# Minibinder swaps against a Bacteroidaceae DUF5053 protein

## The starting design

The target is a DUF5053 domain-containing protein from Bacteroidaceae; the chain shown may be one domain of it. The binder is an 81-residue minibinder with two helices and a four-stranded sheet. Structures and binding effects on this page are all computed estimates, and experiments would be needed to confirm them.

Target sequence: METEKIKVSVNQGLPMIAEMIKFKYVTDYIGKSSSWIYHKMNHETTTTTSKGFSQSDIDLLNTVFKEIGEKLLSTRISSVESDDIIESRQKIVSQIKELSKVICMPYIYINKLGKNITWYKKRMSCPEKYRFKDEEITLFNMSIVEIGNKLLSIELTL

Starting design: HEFDFENPKLKKLLKEYSDVEIEEVALFKDEETGNPLLLVIFKDEMVIAVFVNKDGKIKHAFPMDYEEAKDLIKEGKEKQQ

The model could not settle on a placement for the starting design against the target, so there were no trustworthy contacts to read from it. Each mutant below was built on the current lead, which at first was this starting design. A mutant replaced the lead only if it was predicted to bind better.

## Glu32Asp

This mutant carried one swap, Glu32Asp, in the loop after the binder's first strand. Under Glu32Asp, predicted binding to the target was essentially unaffected, and the starting design stayed the current lead. Neither version had a dependable placement, so the contacts could not say what residue 32 was doing. The swap kept the negative charge and shortened the side chain by one carbon, a mild change that fits the flat result.

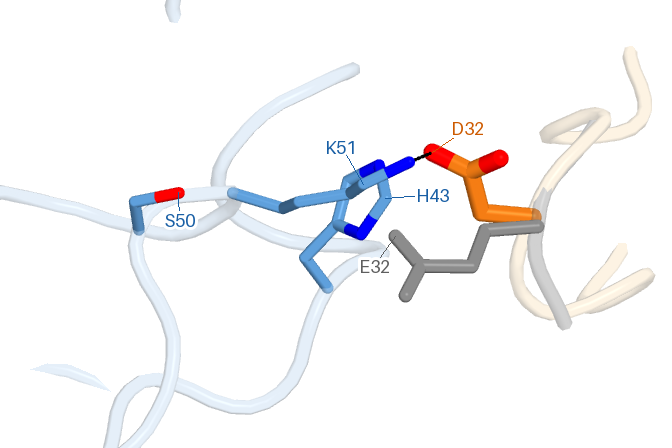
Close-up of Glu32Asp, with the old side chain in gray, the new one in orange and target residues His43, Ser50 and Lys51 in blue. Throughout, dashed lines are the polar contacts of just the one model drawn; some don't hold up in repeat predictions, and the text doesn't count them.

## Met64Phe with Asp65Trp

Two neighbouring swaps went into the loop between the binder's fourth strand and second helix: Met64Phe and Asp65Trp. The paired change was predicted to hurt binding, and the lead was kept. Together they put two large aromatic rings where there had been a flexible thioether and a negative charge. The complex still had no reliable placement, so the contacts gave no reason for the drop, and the two swaps could not be judged separately.

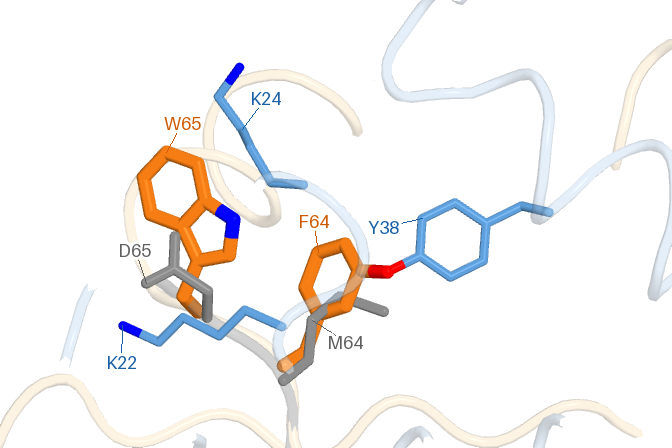
Close-up of Met64Phe and Asp65Trp, with target residues Lys22, Lys24 and Tyr38.

## Glu32Ile

Residue 32 came up again, this time as Glu32Ile, which replaced a charged side chain with a branched greasy one. From what the model said, Glu32Ile likely had no real effect on binding, and the lead did not change. The old Glu32 had no dependable contacts, and the new Ile32 only skimmed Lys51 of the target. With the binder's placement still unsettled, this was a weak test of what the position needs.

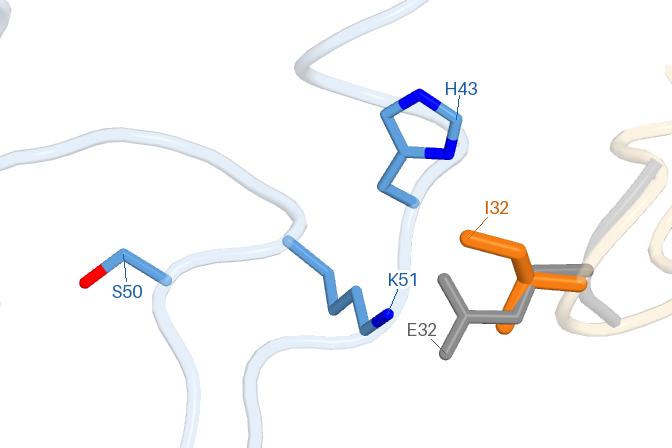
Close-up of Glu32Ile, with target residues His43, Ser50 and Lys51.

## Glu16Leu with Phe51Tyr

This mutant joined Glu16Leu, in the binder's first helix, to Phe51Tyr, in its third strand. As for the pair, the binder ended up with worse predicted binding, and the lead stood. The first swap removed a charge, and the second added a hydroxyl to an aromatic ring. No trustworthy contacts were available before or after, so the result could not be explained or assigned to either swap.

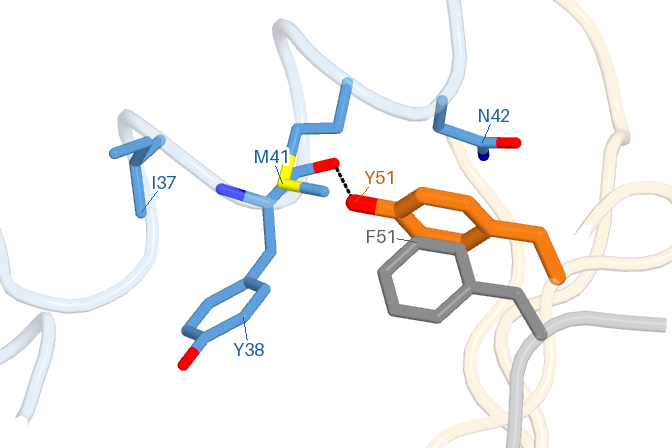
Close-up of Phe51Tyr, with target residues Ile37, Tyr38, Met41 and Asn42.

## Lys9Asn, Glu45Leu and Phe51Tyr

Three swaps were made together: Lys9Asn in the binder's first helix, and Glu45Leu and Phe51Tyr in its third strand. What happened to predicted binding with this trio was that it went down, so the lead was kept. Two charged side chains were lost, one to a polar residue and one to a greasy one, while Phe51 again gained a hydroxyl. The placement remained uncertain, and nothing in the contacts showed which swap mattered.

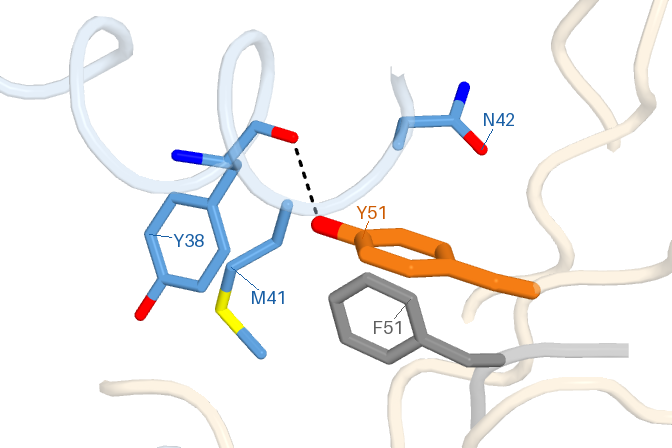
Close-up of Phe51Tyr in the triple mutant, with target residues Tyr38, Met41 and Asn42.

## Lys29Tyr

The single swap Lys29Tyr sat in the binder's first strand and traded a long, positively charged chain for an aromatic one with a hydroxyl. Under Lys29Tyr, predicted binding to the target was far better, and this mutant became the current lead. Lys29 had no dependable contacts to compare with. Tyr29 itself made only a glancing contact with Asn42 of the target, too little to account for so large a gain. The swap was made alone, so the improvement belongs to it, but the mechanism stays open.

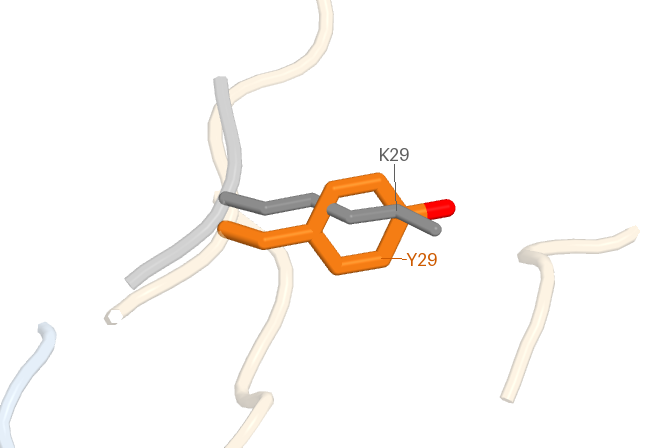
Close-up of Lys29Tyr; no target residue lies close enough to be drawn.

## Glu45Phe

Glu45Phe changed a residue in the binder's third strand from an acid to a large aromatic. The swap was predicted to hurt binding badly, and the Tyr29 design remained the lead. In that lead, Glu45 lightly touched Ile117 and Lys121 of the target. With Phe45, the model lost its settled placement altogether. A plausible inference is that a bulky greasy side chain suits this spot poorly.

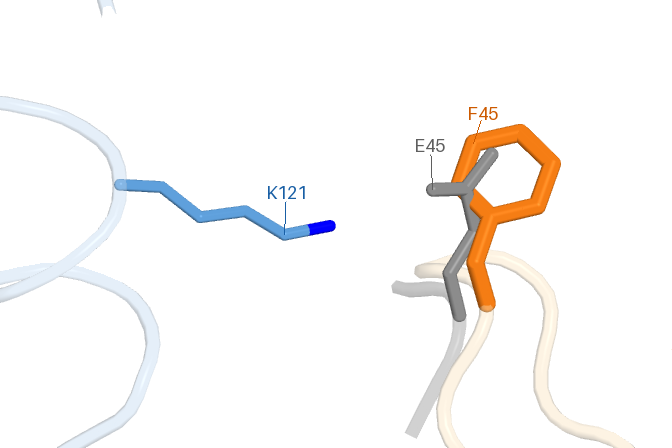
Close-up of Glu45Phe, with target residue Lys121.

## Asp30Phe

Asp30Phe sat in the binder's first strand, next to Tyr29. From what the model said, this swap likely diminished binding by a large margin, and the lead held. Asp30 had hydrogen-bonded to His43 of the target and packed against it. Phe30 lay instead against the target's Tyr38, His39 and Asn42. Elsewhere, the binder's Glu32 and Thr33 gained hydrogen bonds to His39 and Asn42, while Met46 lost its packing on Ile117 and Phe62 its packing on Glu19. The likely reason for the drop is that Phe cannot replace the polar partner Asp30 gave His43, even though it found new surface to cover.

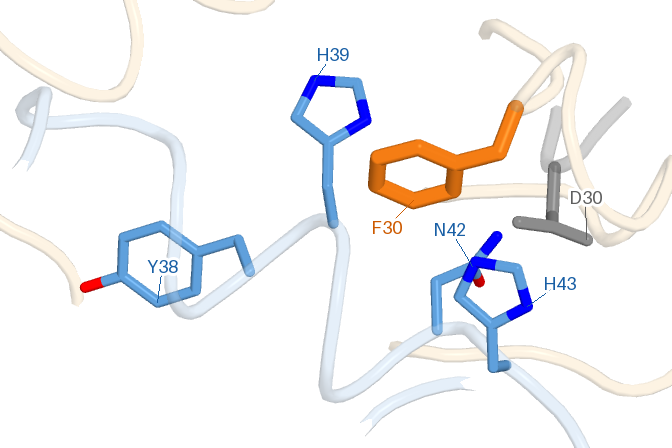
Close-up of Asp30Phe, with target residues Tyr38, His39, Asn42 and His43.

## Lys59Leu with Tyr66Glu

This mutant paired Lys59Leu, in the binder's fourth strand, with Tyr66Glu, in its second helix. As for the pair, the binder ended up with far worse predicted binding, and the lead was unchanged. Lys59 had formed a salt bridge with Glu44 of the target; Leu59 still lay against Glu44 but could not pair with its charge. Residue 66 had no lasting contact with the target in either form. The lost salt bridge is the likelier cause, though the two swaps were never separated.

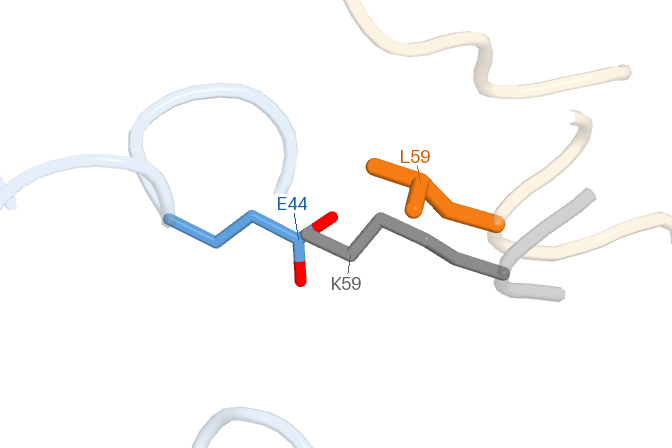
Close-up of Lys59Leu, with target residue Glu44.

## Leu37Val

Leu37Val was a small trim in the binder's second strand, from one greasy side chain to a shorter one. What happened to predicted binding was that it went down sharply, so the lead was kept. Leu37 had lightly touched the target's Tyr38 and Asn42, and Val37 reached only Asn42. Asp30 also lost its hydrogen bond and packing with His43, and Met46 let go of Ile117. Shorter reach at residue 37 is a reasonable inference, but the direct loss was small beside the size of the drop.

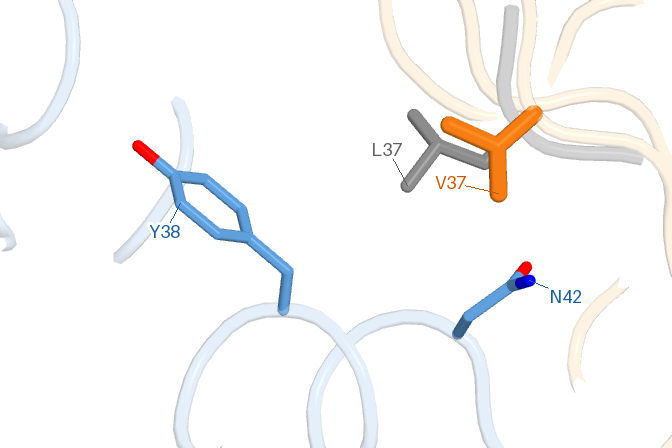
Close-up of Leu37Val, with target residues Tyr38 and Asn42.

## Tyr29Phe with Glu68Asp

Here Tyr29Phe, in the binder's first strand, was combined with Glu68Asp, in its second helix. Under this pair, predicted binding to the target was worse, and the lead stayed in place. Phe29 kept the same faint contact with Asn42 that Tyr29 had made. Glu68 had packed on the target's Lys24, Ser34 and Tyr38 and hydrogen-bonded to Tyr38. The shorter Asp68 kept the Tyr38 bond and added one to Ser34, but no longer packed on Lys24. That lost reach may have contributed, though the blame cannot be divided between the swaps.

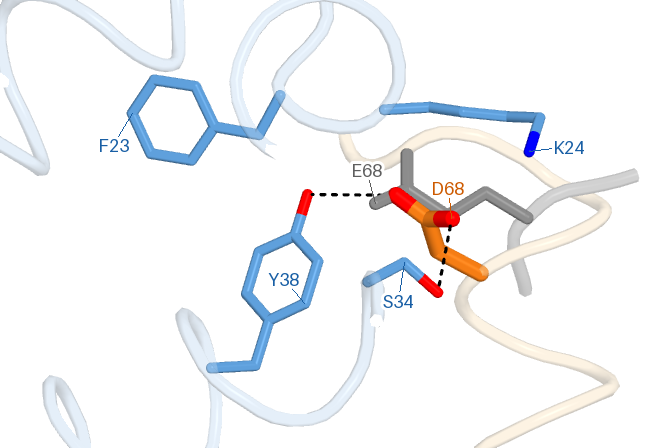
Close-up of Glu68Asp, with target residues Phe23, Lys24, Ser34 and Tyr38.

## Phe62Leu with Met64Phe

Phe62Leu, in the binder's fourth strand, was made together with Met64Phe, in the loop just after it. The paired change was predicted to hurt binding severely, and the lead did not move. Phe62 had packed against five target residues, Pro15, Ala18, Glu19, Tyr38 and Met41, and Met64 against Tyr38. With both swapped, the model no longer found a dependable placement. Losing the broad aromatic ring at 62 is a likely factor, but Met64Phe could also have played a part.

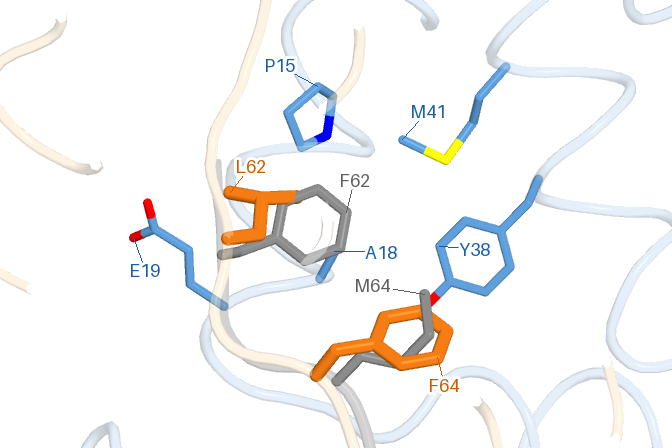
Close-up of Phe62Leu and Met64Phe, with target residues Pro15, Ala18, Glu19, Tyr38 and Met41.

## Pro36Ser, Glu45Arg and Gly56Asn

Three swaps were combined: Pro36Ser in the binder's second strand, Glu45Arg in its third, and Gly56Asn in the loop that follows. From what the model said, the trio likely enhanced binding, and it became the current lead. Pro36 had only brushed Asn42 of the target, whereas Ser36 hydrogen-bonded to it through its backbone. That fits the chemistry, since proline has no backbone NH to offer. Arg45 gave up Glu45's light contacts, and residue 56 touched nothing before or after. Glu32 of the binder also gained a salt bridge with the target's Lys51. The credit belongs to the set.

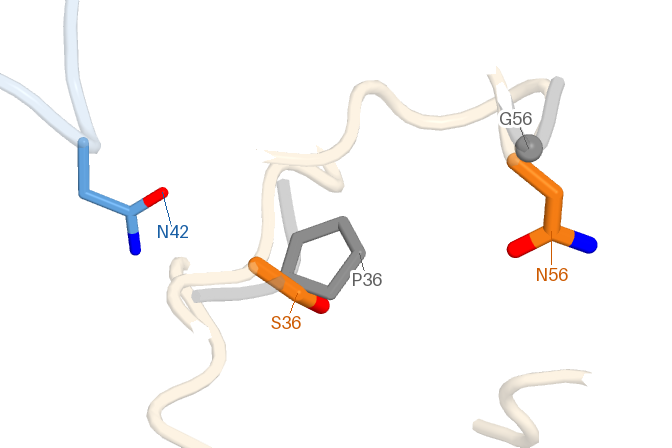
Close-up of Pro36Ser and Gly56Asn, with target residue Asn42.

## Glu16Tyr with Leu37Met

This mutant combined Glu16Tyr, in the binder's first helix, with Leu37Met, in its second strand. As for the pair, the binder ended up with better predicted binding, and it took over as the current lead. Glu16 had made no lasting contact, while Tyr16 packed on Ile110 of the target and hydrogen-bonded to Asn111. Met37 kept the backbone hydrogen bond to Asn42 and moved its packing from Asn42 to Tyr38. Against that, Phe28 lost its packing on His39, and Glu68 a hydrogen bond to the backbone of Lys24. Tyrosine's mix of ring and hydroxyl seems to suit the new contacts at 16, but neither swap was tested alone.

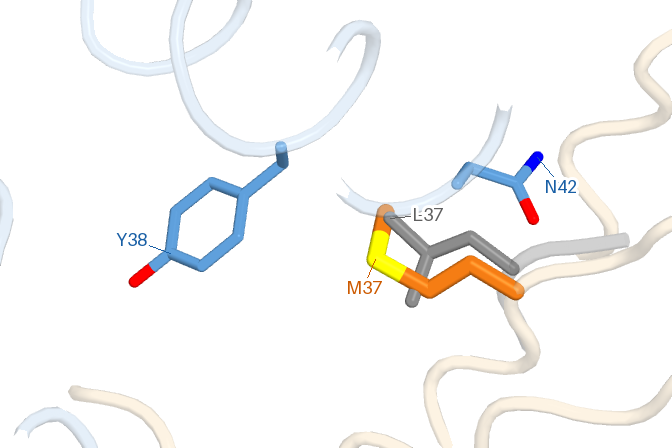
Close-up of Leu37Met, with target residues Tyr38 and Asn42.

## His60Ala with Lys79Ala

His60Ala, in the binder's fourth strand, was paired with Lys79Ala, near the end of its second helix. What happened to predicted binding was that it stayed put, so the lead was retained. His60 had packed on Pro15 of the target, and the much smaller Ala60 still did. Residue 79 had no lasting contact in either form. It seems that little of the imidazole ring was needed against Pro15.

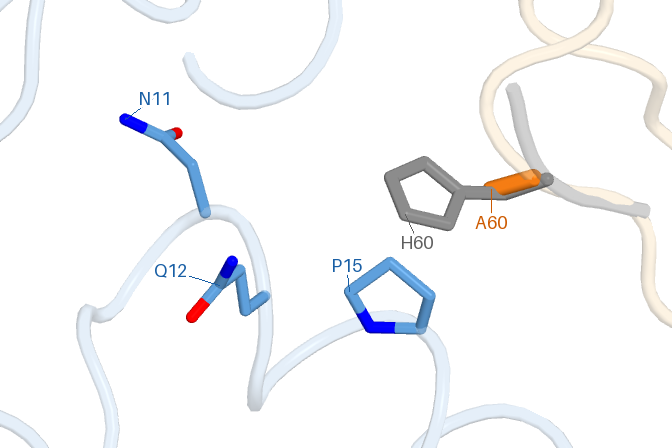
Close-up of His60Ala, with target residues Asn11, Gln12 and Pro15.

## Lys12Glu, Glu31Lys and Asp71Glu

This mutant carried Lys12Glu in the binder's first helix, Glu31Lys in the loop after its first strand, and Asp71Glu in its second helix. Under these three swaps, predicted binding to the target was about the same, and the lead was kept. Residues 12 and 31 stayed clear of the target despite their reversed charges. Glu71, one carbon longer than Asp71, just reached Lys24 of the target, a contact too faint to expect much from.

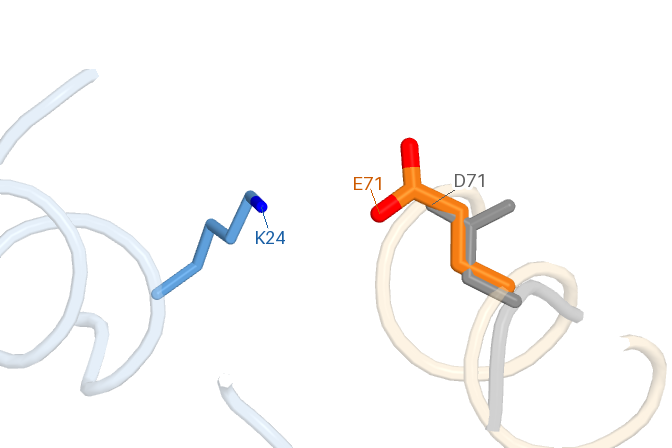
Close-up of Asp71Glu in the triple mutant, with target residue Lys24.

## Lys9Glu

Lys9Glu reversed the charge of a residue in the binder's first helix. The swap was predicted to be close to neutral for binding, and the lead stayed as it was. Neither Lys9 nor Glu9 made lasting contact with the target. A position this detached from the interface would be expected to tolerate the change.

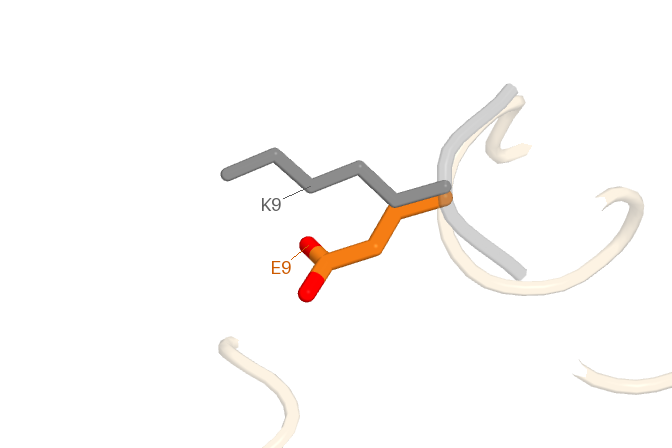
Close-up of Lys9Glu; no target residue lies close enough to be drawn.

## Phe5Leu with Leu27Thr

Phe5Leu, in the loop near the binder's start, was joined with Leu27Thr, in its first strand. From what the model said, the pair likely had no real effect on binding, and the lead did not change. Neither position touched the target before or after. The swaps made one side chain smaller and the other more polar, without disturbing the listed contacts.

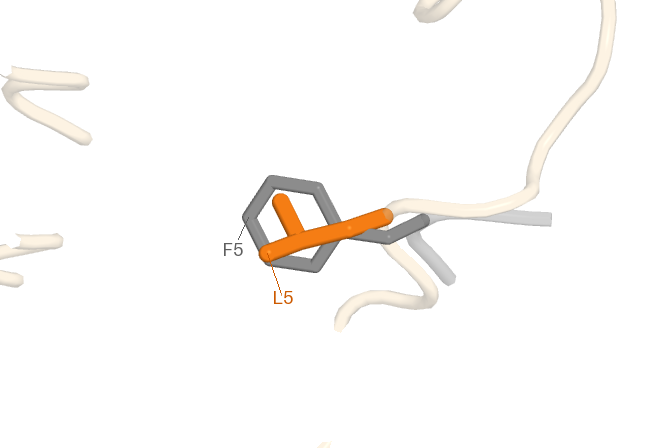
Close-up of Phe5Leu; no target residue lies close enough to be drawn.

## Glu31Lys with Asp71Glu

Two swaps seen earlier returned without Lys12Glu: Glu31Lys, in the loop after the binder's first strand, and Asp71Glu, in its second helix. As for this pair, the binder ended up with predicted binding about as good as before, and the lead was kept. Lys31 remained clear of the target, and Glu71 again only grazed Lys24. Asn35 of the binder gained a hydrogen bond to the target's Glu44, but that brought no clear predicted benefit.

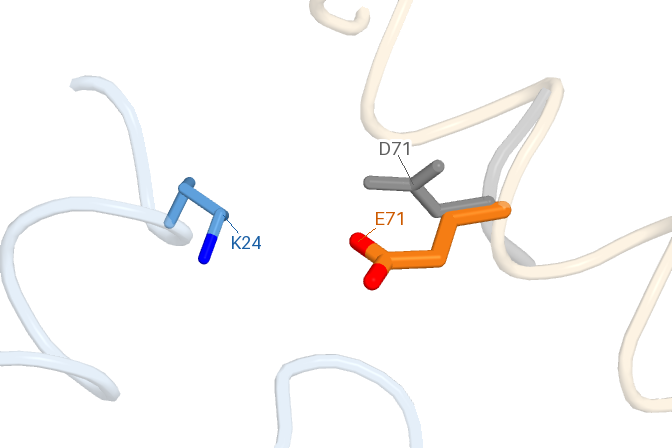
Close-up of Asp71Glu in the double mutant, with target residue Lys24.

## The final design

The best design was the Glu16Tyr and Leu37Met mutant, which also carried Lys29Tyr, Pro36Ser, Glu45Arg and Gly56Asn from earlier leads. It was predicted to bind far better than the starting design, and the model placed it with confidence.

Final design: HEFDFENPKLKKLLKYYSDVEIEEVALFYDEETGNSMLLVIFKDRMVIAVFVNKDNKIKHAFPMDYEEAKDLIKEGKEKQQ

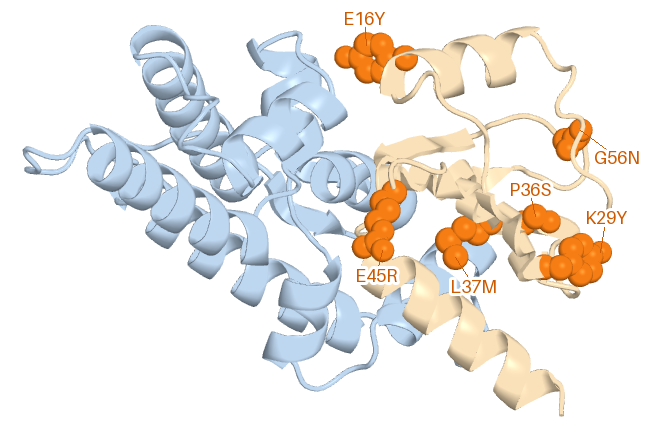
The whole final complex, with the target in pale blue, the binder in pale orange and the side chains that differ from the start as orange spheres.

## What this target wants from a binder

The predictions favored a binder that combined greasy packing with well-placed polar and charged partners. At the centre, Phe62 covered the target's Pro15, Ala18, Glu19, Tyr38 and Met41, helped by Met64 on Tyr38. A large aromatic at 62 and a flexible Met at 64 look worth keeping, although replacements there were only tested in combinations. Phe51 packed on Met41 and Asn42, and Tyr at 51 appeared only in mutants that fared worse, always with other swaps.

Residue 37 favored a longer greasy side chain. Val alone was predicted to be much worse than Leu, while Met belonged to an improved pair. Nearby, backbone hydrogen bonds from Phe28, Ser36 and Met37 all met the target's Asn42, so this edge is best left free to make them.

The polar contacts called for matched partners. Asp30 suited His43, and Phe there was strongly disfavored. Lys59 paired with the target's Glu44, and its loss came with a large predicted drop, though in a double mutant. Glu32 paired with Lys51 in the final model, but its replacements were tried only before the binder had a settled placement, so its value remains unproven. Glu68 reached Lys24, Ser34 and Tyr38, and shortening it came with a loss that cannot be pinned on it alone.

Tyrosine looked useful at two positions: at 29, where the large gain was its own but unexplained, and at 16, where it met the target's Ile110 and Asn111 as part of a pair. At 45, Phe was strongly disfavored and Leu sat in a losing trio, while Arg was accepted in an improved one, so greasy side chains there are best avoided.

Positions 9, 12, 31 and 79 stayed off the target and tolerated charge changes in the later leads, so they offer freedom rather than obvious gains.